The lipoprotein SmpA/OmlA domain-containing protein from Bacillales poses a problem of mixed chemistry. The site considered here consists largely of loops, where acidic and basic side chains lie among a few hydrophobic ones. A binder has to settle against this surface without stripping water from polar groups that it cannot supply with new partners.

The target sequence, which may be a single domain of the protein, is: MKAWVKLLFTLVLVFSLTACDKAFDGEKWSENPEERGSMMGSLQKKHELKGMTEDEIVELLGEPSSKQEEEEERQFVYYLGRASLGVDDSLLRLYFSEDGIVESYRITND

The starting binder is a nanobody, numbered sequentially along its chain rather than by an antibody convention: DVQLQESGGGLVQAGGSLRLSCAASGSISSLNAMGWWRQAPGKEREFVARIDKSGKTILADSVKGRFTISIDSAENTLALQMNRLKPEDTAVYYCFAIGSDSYWGQGTQVTVSS

Computed backbone of the complex, before any changes:
Amino acid sequence: MKAWVKLLFTLVLVFSLTACDKAFDGEKWSENPEERGSMMGSLQKKHELKGMTEDEIVELLGEPSSKQEEEEERQFVYYLGRASLGVDDSLLRLYFSEDGIVESYRITND
Amino acid sequence: DVQLQESGGGLVQAGGSLRLSCAASGSISSLNAMGWWRQAPGKEREFVARIDKSGKTILADSVKGRFTISIDSAENTLALQMNRLKPEDTAVYYCFAIGSDSYWGQGTQVTVSS
């Protein structure tokens, strides 16, 4: 094997690892909660979550892991899997307006 | 695959009116809702209005009573009637559509002069 062929193989392998985001699939999202974090890139590319209703979010992502209702912060929380080091959970938080529309969302580690 | 094309933007004096249109083409039978977002310079995009297949509408609080959203079913065209415009309504207005995927138009500029 020539050295430049090994270098090309190594570069392809590293490039493949950096492109490991999984395609979003509602069935896999539902069945494999631990893999949800890997689908977030694809999910955000395909869907603008801002502007969706609560019912549309449930149709897309299923029932949330928990719901929080504070006076002015209504939110759905989705478990995305363990954060790096495996100590904290990675969570998707969707914040709803009083009209029931996703106004913002963020990924947090708790 | 869905394509969205906005039109009807422009310059208008405060208190005036504009009507935006969004023509939808492609696989439009699979859409569940259409609507409008807007983005002012230096700000995040904000929700304006949406309408679903059943004709049910949701409008942002900042535009309720001033804006009306509708669909022209004959032309597959979404409309936003904007009345009593304020300088704060100045933004690029984006058509969006929700179905199996989400789709965005290119945007149309609305400028409200004081």
């Amino acid at each position: 094997m020539k050295a430049w062929v090994k270098l090309l193989f190594t570069l392809v392998l590293v490039f493949s690892l950096t492109a490991c985001d999984k395609a979003f699939d509602g069935e896999k999202w539902s069945e494999n909660p631990e893999e949800r974090g890997s689908m977030m890139g694809s999910l955000q590319k395909k869907h603008e979550l801002k502007g969706m209703t609560e019912d549309e979010i449930v149709e897309l992502l299923g029932e949330p892991s928990s719901k929080q209702e504070e006076e002015e912060e209504r939110q759905f929380v989705y478990y995305l899997g363990r954060a790096s080091l495996g100590v904290d959970d990675s969570l998707l938080r969707l914040y709803f307006s009083e009209d029931g529309i996703v106004e913002s969302y963020r990924i947090t580690n708790d | 695959d869905v394509q969205l094309q906005e039109s009807g933007g422009g310059l208008v004096q405060a208190g005036g009116s504009l009507r935006l249109s969004c023509a939808a083409s492609g696989s439009i039978s699979s859409l569940n809702a259409m609507g409008w977002w807007r983005q002012a310079p230096g700000k995040e995009r904000e929700f304006v209005a949406r309408i679903d297949k059943s004709g049910k509408t949701i409008l942002a609080d900042s535009v309720k009573g001033r804006f009306t959203i509708s669909i022209d079913s004959a032309e597959n065209t979404l409309a936003l009637q904007m009345n009593r415009l304020k300088p704060e309504d100045t933004a690029v207005y984006y058509c969006f559509a929700i179905g199996s995927d989400s789709y965005w138009g290119q945007g149309t500029q609305v400028t409200v002069s004081s």

All structures and outcomes described here are computed predictions, and none has been tested by experiment.

In the starting complex, the binder's CDR3 runs alongside target K46, H47 and E48, with binder S102 hydrogen bonding to the target backbone. From CDR2, binder R50 forms a salt bridge with target E56, and binder I58 rests on target I101. The framework takes part as well: W37 lies against target K50 and G51, F47 against target I101 and W104 against target E48, while binder E44 and K64 pair with target K50 and D99, respectively. Each mutant is compared with the parent sequence, meaning the best design up to that point.

The first mutant carries D101A in CDR3, where the aspartate only grazes target K46 and H47. The substitution is predicted to make the binder bind far better, and the mutant becomes the parent sequence. The alanine packs against target K46. An aspartate beside a lysine may look favorable, but this one forms no salt bridge. It probably pays to shed water and gains little in return, whereas a methyl group can lie against the hydrocarbon part of the lysine at little cost.

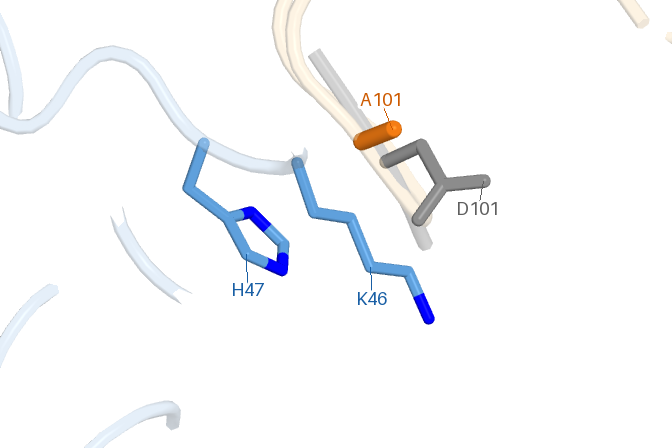
Binder D101A beside target K46 and H47, with the old side chain in gray, the new one in orange and the target residues in blue. In every panel, a dashed line is a polar contact in that particular model; only those that persist from model to model count as bonds in the text.

L59P replaces a CDR2 leucine that makes only marginal contact with target D99. The mutant is predicted to preserve affinity, and the parent sequence stays. The proline is just as peripheral, and although binder W37 picks up contact with target E48, no clear benefit follows.

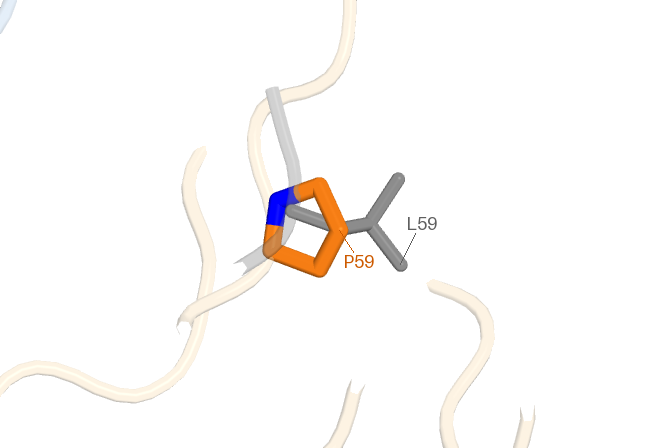
Binder L59P, with no target residue near enough to be drawn.

G99T adds a branched side chain to a CDR3 glycine that brushes target H47. If it is applied, binding is expected to fall sharply, so it is not kept. The mutant has no reliable modelled position on the target. Since the glycine contributes so little contact, the likely cause lies in the loop itself: glycine permits tight turns and close spacing that threonine often cannot.

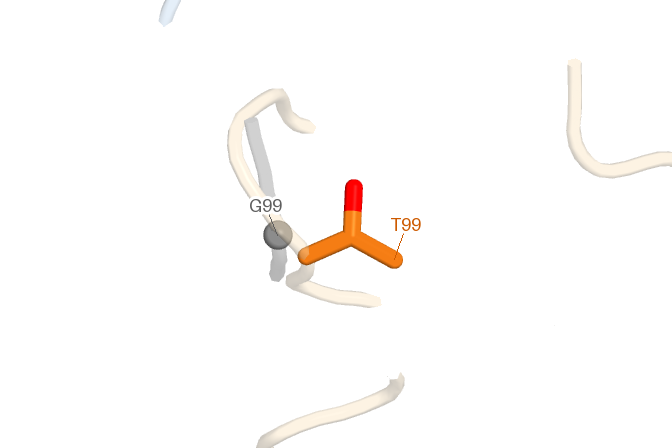
Binder G99T, with no target residue within drawing range.

S100A removes the hydroxyl from the next CDR3 residue, which lies at the fringe of target K46 and H47. The substitution probably leaves the binder binding about as tightly, and the parent sequence is unchanged. Alanine makes the same faint contacts, suggesting that the hydroxyl does little for recognition.

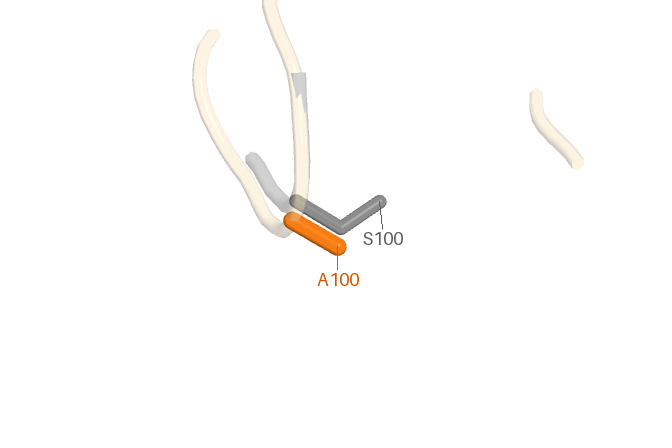
Binder S100A, with no target residue close enough to show.

The next mutant combines N32I in CDR1 with I98W and S100P in CDR3. In the parent sequence, N32 grazes target E56, I98 packs on target M52, and S100 skims target K46 and H47. With these substitutions present, predicted binding is enhanced, and all three are carried forward.

Binder I32 now packs against target E56. Binder W98 keeps the contact with target M52, extends over G51 and hydrogen bonds to the backbone of K50, while binder P100 remains peripheral. Elsewhere, binder W37 gains packing on target E48 and binder S102 loses it. Broader surface contact and a stiffer loop are both plausible benefits, but the gain cannot be assigned to any one substitution.

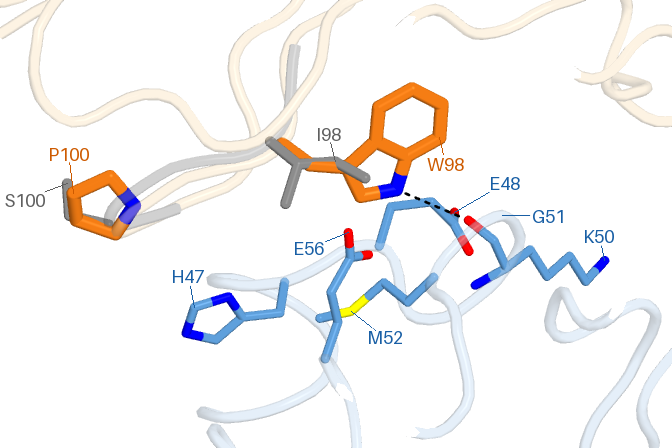
Binder I98W and S100P, with target H47, E48, K50, G51, M52 and E56.

G99T is now made in this remodelled loop, where the glycine still only brushes target H47. The prediction is for much worse binding, and the glycine is retained. Threonine touches H47 no more than glycine does, but its neighbors suffer. Binder W98 loses its hydrogen bond to target K50 and its packing on M52, and binder A101 comes away from target K46. This pattern suggests that the glycine lets the residues on either side reach their partners.

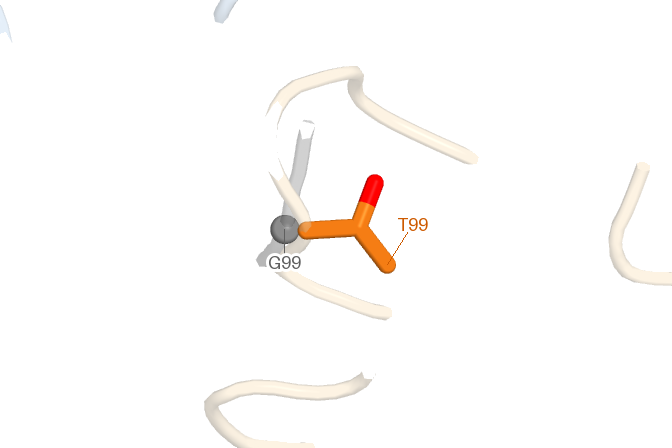
Binder G99T in the remodelled loop, with no target residue near enough to appear.

F96R puts a positive charge in place of a CDR3 phenylalanine that packs on target E48. This mutant is predicted to lower affinity greatly and is set aside. Despite the apparent chance of a salt bridge, no convincing complex emerges. The position may be too enclosed for a charged group, so that a nonpolar side chain suits it better even beside a glutamate.

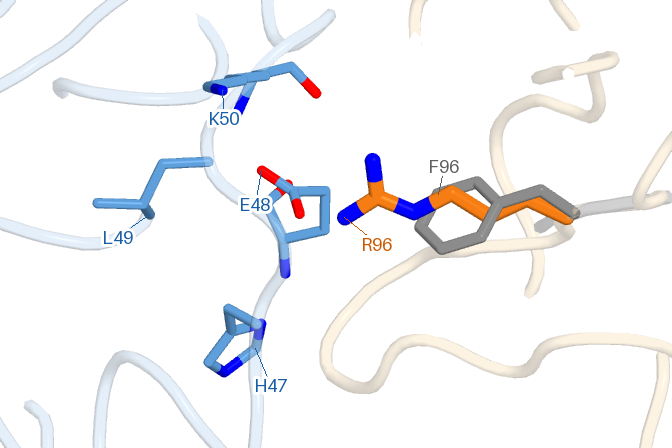
Binder F96R, laid onto the parent's pose, with target H47, E48, L49 and K50.

I32K, G99T and P100H come together in the following mutant. Binder I32 packs on target E56, while G99 lightly touches target H47 and P100 lightly touches both K46 and H47. If all three are applied, binding is expected to drop steeply, and none is kept.

Binder K32 finds a salt bridge with target E59, and H100 makes a backbone hydrogen bond to target H47, but T99 has no stable contact. Binder W98 loses its hold on target K50 and G51, and binder I58 its packing on target D99. G99T alone causes a large loss in this parent sequence and could account for the result, which leaves the merits of the other two substitutions unknown.

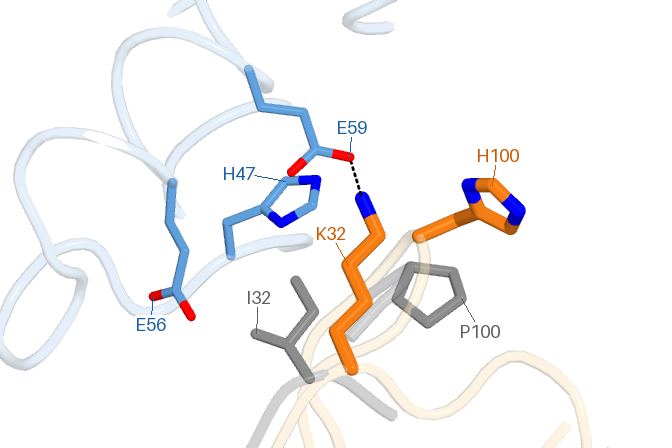
Binder P100H and I32K, with target H47, E56 and E59.

Another mutant joins I58V, F96V and S102D. Binder I58 packs on target D99 and I101, and F96 on target E48. Binder S102 pairs backbone to backbone with target K46, rests on H47 and hydrogen bonds to the backbone of E48. Together the substitutions probably leave the binder binding far less tightly, so the parent sequence stands. No dependable pose is found. The valines may leave gaps, and the aspartate brings negative charge near target E48, but these effects cannot be separated.

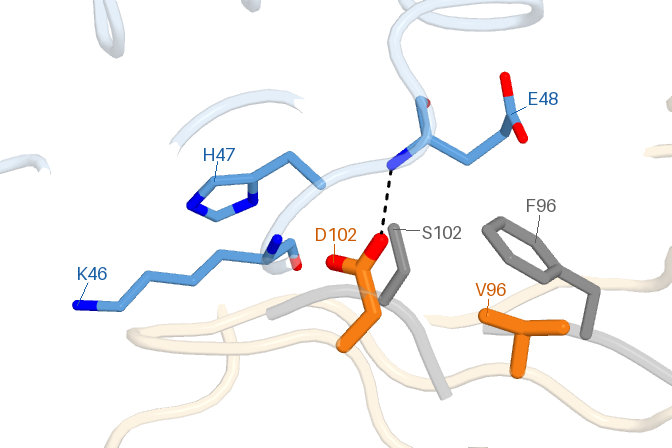
Binder S102D and F96V, with target K46, H47 and E48.

W98R exchanges the CDR3 tryptophan, which covers target G51 and M52 and bonds to the backbone of K50, for arginine. In its presence, predicted binding appears essentially unaffected, and tryptophan stays. The arginine still packs on M52 and trades the other contacts for a salt bridge with target E56. Either long side chain seems to serve, with the ion pair perhaps making up for what is lost.

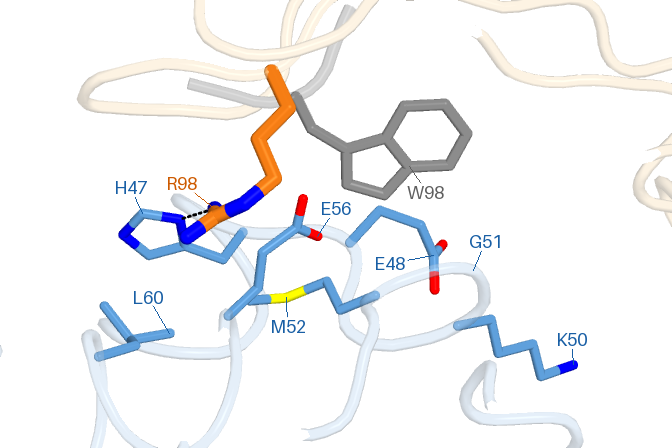
Binder W98R, with target H47, E48, K50, G51, M52, E56 and L60.

A101Y places an aromatic ring where the binder's alanine packs on target K46. It is predicted to make binding worse and is not adopted. The tyrosine also packs on K46, so the contacts do not explain the decline. A broad, rigid ring may simply be harder to accommodate.

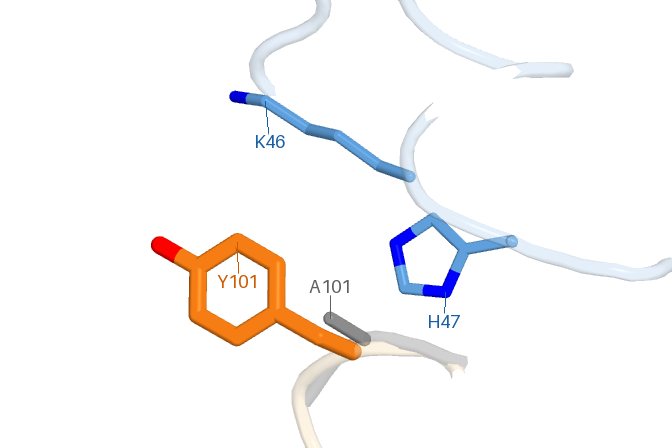
Binder A101Y, with target K46 and H47.

I58L moves the branch point of the CDR2 side chain that packs on target D99 and I101. The mutant is predicted to be affinity-lowering, and isoleucine remains. Leucine keeps the contact with D99 but loses that with I101. As the two residues are isomers, shape is the likely explanation: isoleucine reaches a hydrophobic partner that leucine misses.

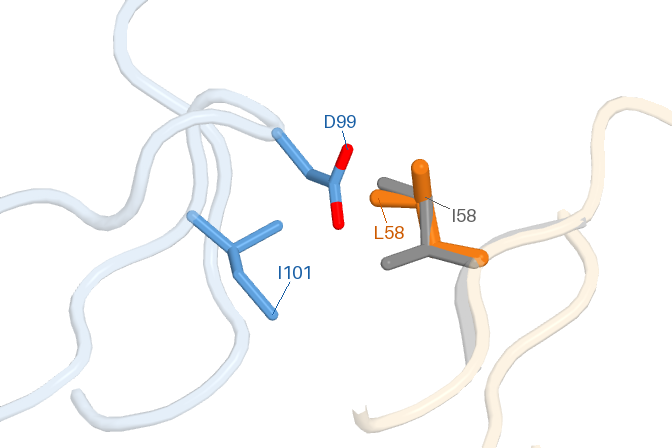
Binder I58L, with target D99 and I101.

S102V alters the CDR3 serine that lies on target H47 and hydrogen bonds to the backbone at K46 and E48. With it, binding is expected to go down a long way, and it is discarded. The mutant cannot be placed on the target with confidence. Valine has no hydroxyl to offer, and its branching may also hold the two backbones apart.

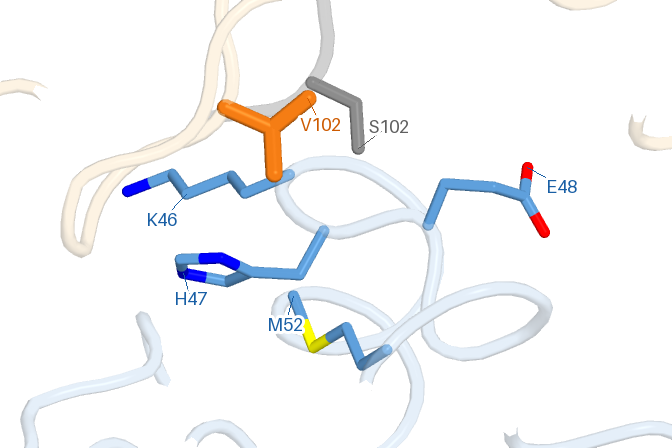
Binder S102V, with target K46, H47, E48 and M52.

S102F puts a phenyl ring in place of the same serine, against target K46, H47 and E48. This probably leaves the binder binding much less tightly, and the serine is kept. Again no trustworthy pose results. Together with the valine mutant, this suggests that added hydrophobic surface cannot replace a small polar group fitted closely to the target backbone.

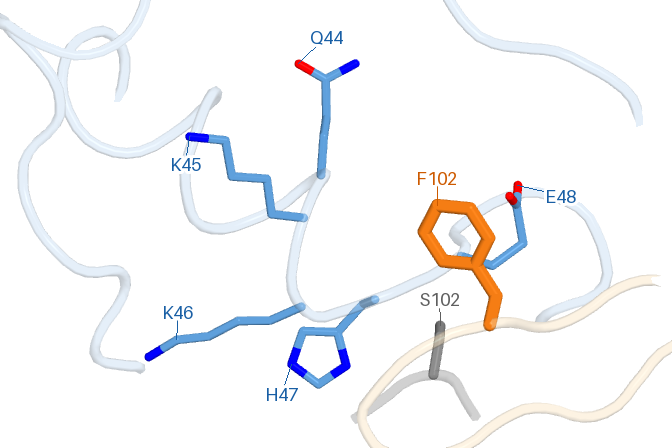
Binder S102F, with target Q44, K45, K46, H47 and E48.

F96M replaces the CDR3 ring that packs on target E48 with a flexible thioether chain. In its presence, modelled binding appears enhanced, and the mutant becomes the parent sequence. Methionine still packs on E48. In addition, binder W98 gains a hydrogen bond to the backbone of that glutamate, and binder S102 recovers its packing on it. A slimmer side chain that remains nonpolar, unlike arginine, probably allows the loop to close more snugly around E48.

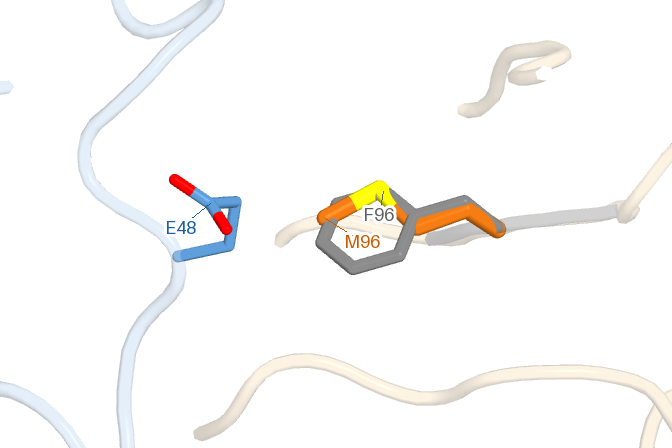
Binder F96M, with target E48.

R50S shortens the CDR2 arginine that forms a salt bridge with target E56 and a hydrogen bond to the backbone of target G51. The computed effect is far worse binding, so the arginine stays. Serine makes no lasting contact, and binder W98 also loses its hydrogen bond to target K50. The arginine's reach and charge seem to secure this part of the interface, and may help to position CDR3.

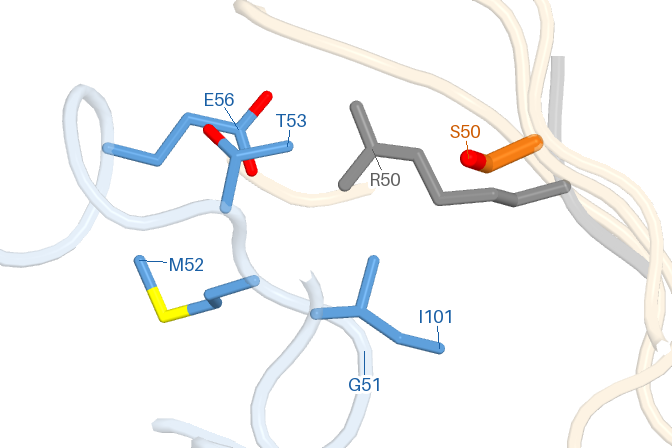
Binder R50S, with target G51, M52, T53, E56 and I101.

A101L enlarges the binder's alanine, which packs on target K46, to a branched aliphatic residue. The mutant is predicted to preserve affinity, and alanine is retained. Leucine packs on the same lysine without evident gain. The position appears to accept small or medium aliphatic groups more readily than a carboxylate or the tyrosine ring.

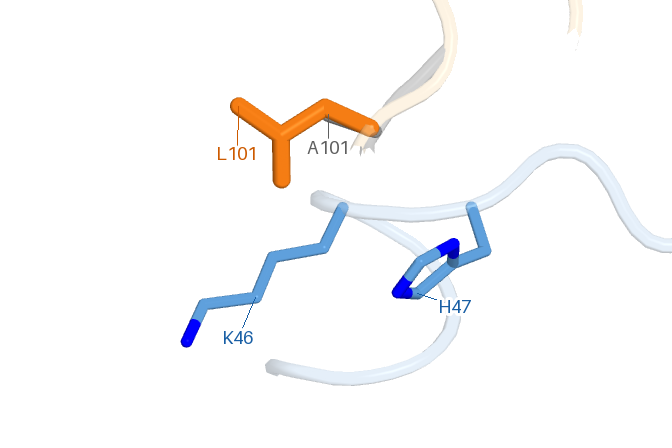
Binder A101L, with target K46 and H47.

The best design overall carries N32I, F96M, I98W, S100P and D101A. Its interface is modelled with confidence, and it is predicted to bind far better than the starting nanobody.

Its sequence is: DVQLQESGGGLVQAGGSLRLSCAASGSISSLIAMGWWRQAPGKEREFVARIDKSGKTILADSVKGRFTISIDSAENTLALQMNRLKPEDTAVYYCMAWGPASYWGQGTQVTVSS

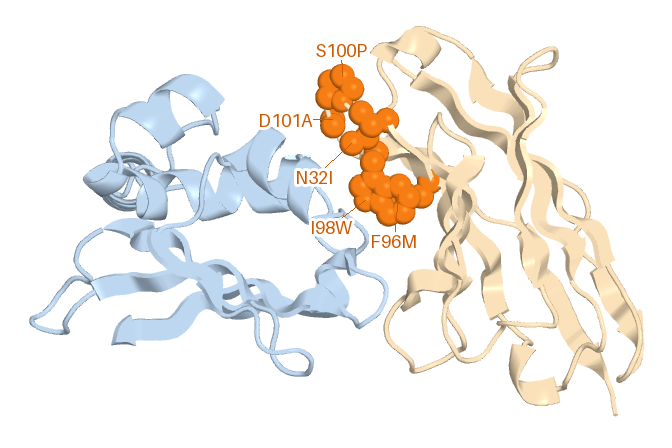
The whole final complex, with the target in pale blue, the binder in pale orange and the side chains that differ from the start as orange spheres.

The predictions favor a binder whose CDR3 follows the target loop from K46 to M52 closely and hydrogen bonds to its backbone. They favor serine at binder position 102, glycine at 99, a flexible nonpolar methionine at 96, and alanine or leucine at 101 against target K46. Binder position 98 takes a long side chain that reaches target M52, either tryptophan or arginine. In CDR2, they favor arginine at 50 to pair with target E56 and isoleucine at 58 to meet target I101. Binder positions 59 and 100 appear more tolerant, and the separate value of binder I32 and of the framework contacts is untested.

The predictions disfavor larger hydrophobic groups at binder position 102, threonine at 99, aspartate or tyrosine at 101, arginine at 96, leucine at 58 and a short side chain at 50. An opposite charge on the target is no guarantee of a useful partner: beside target K46 and E48, nonpolar packing is predicted to serve better than the complementary charges tried.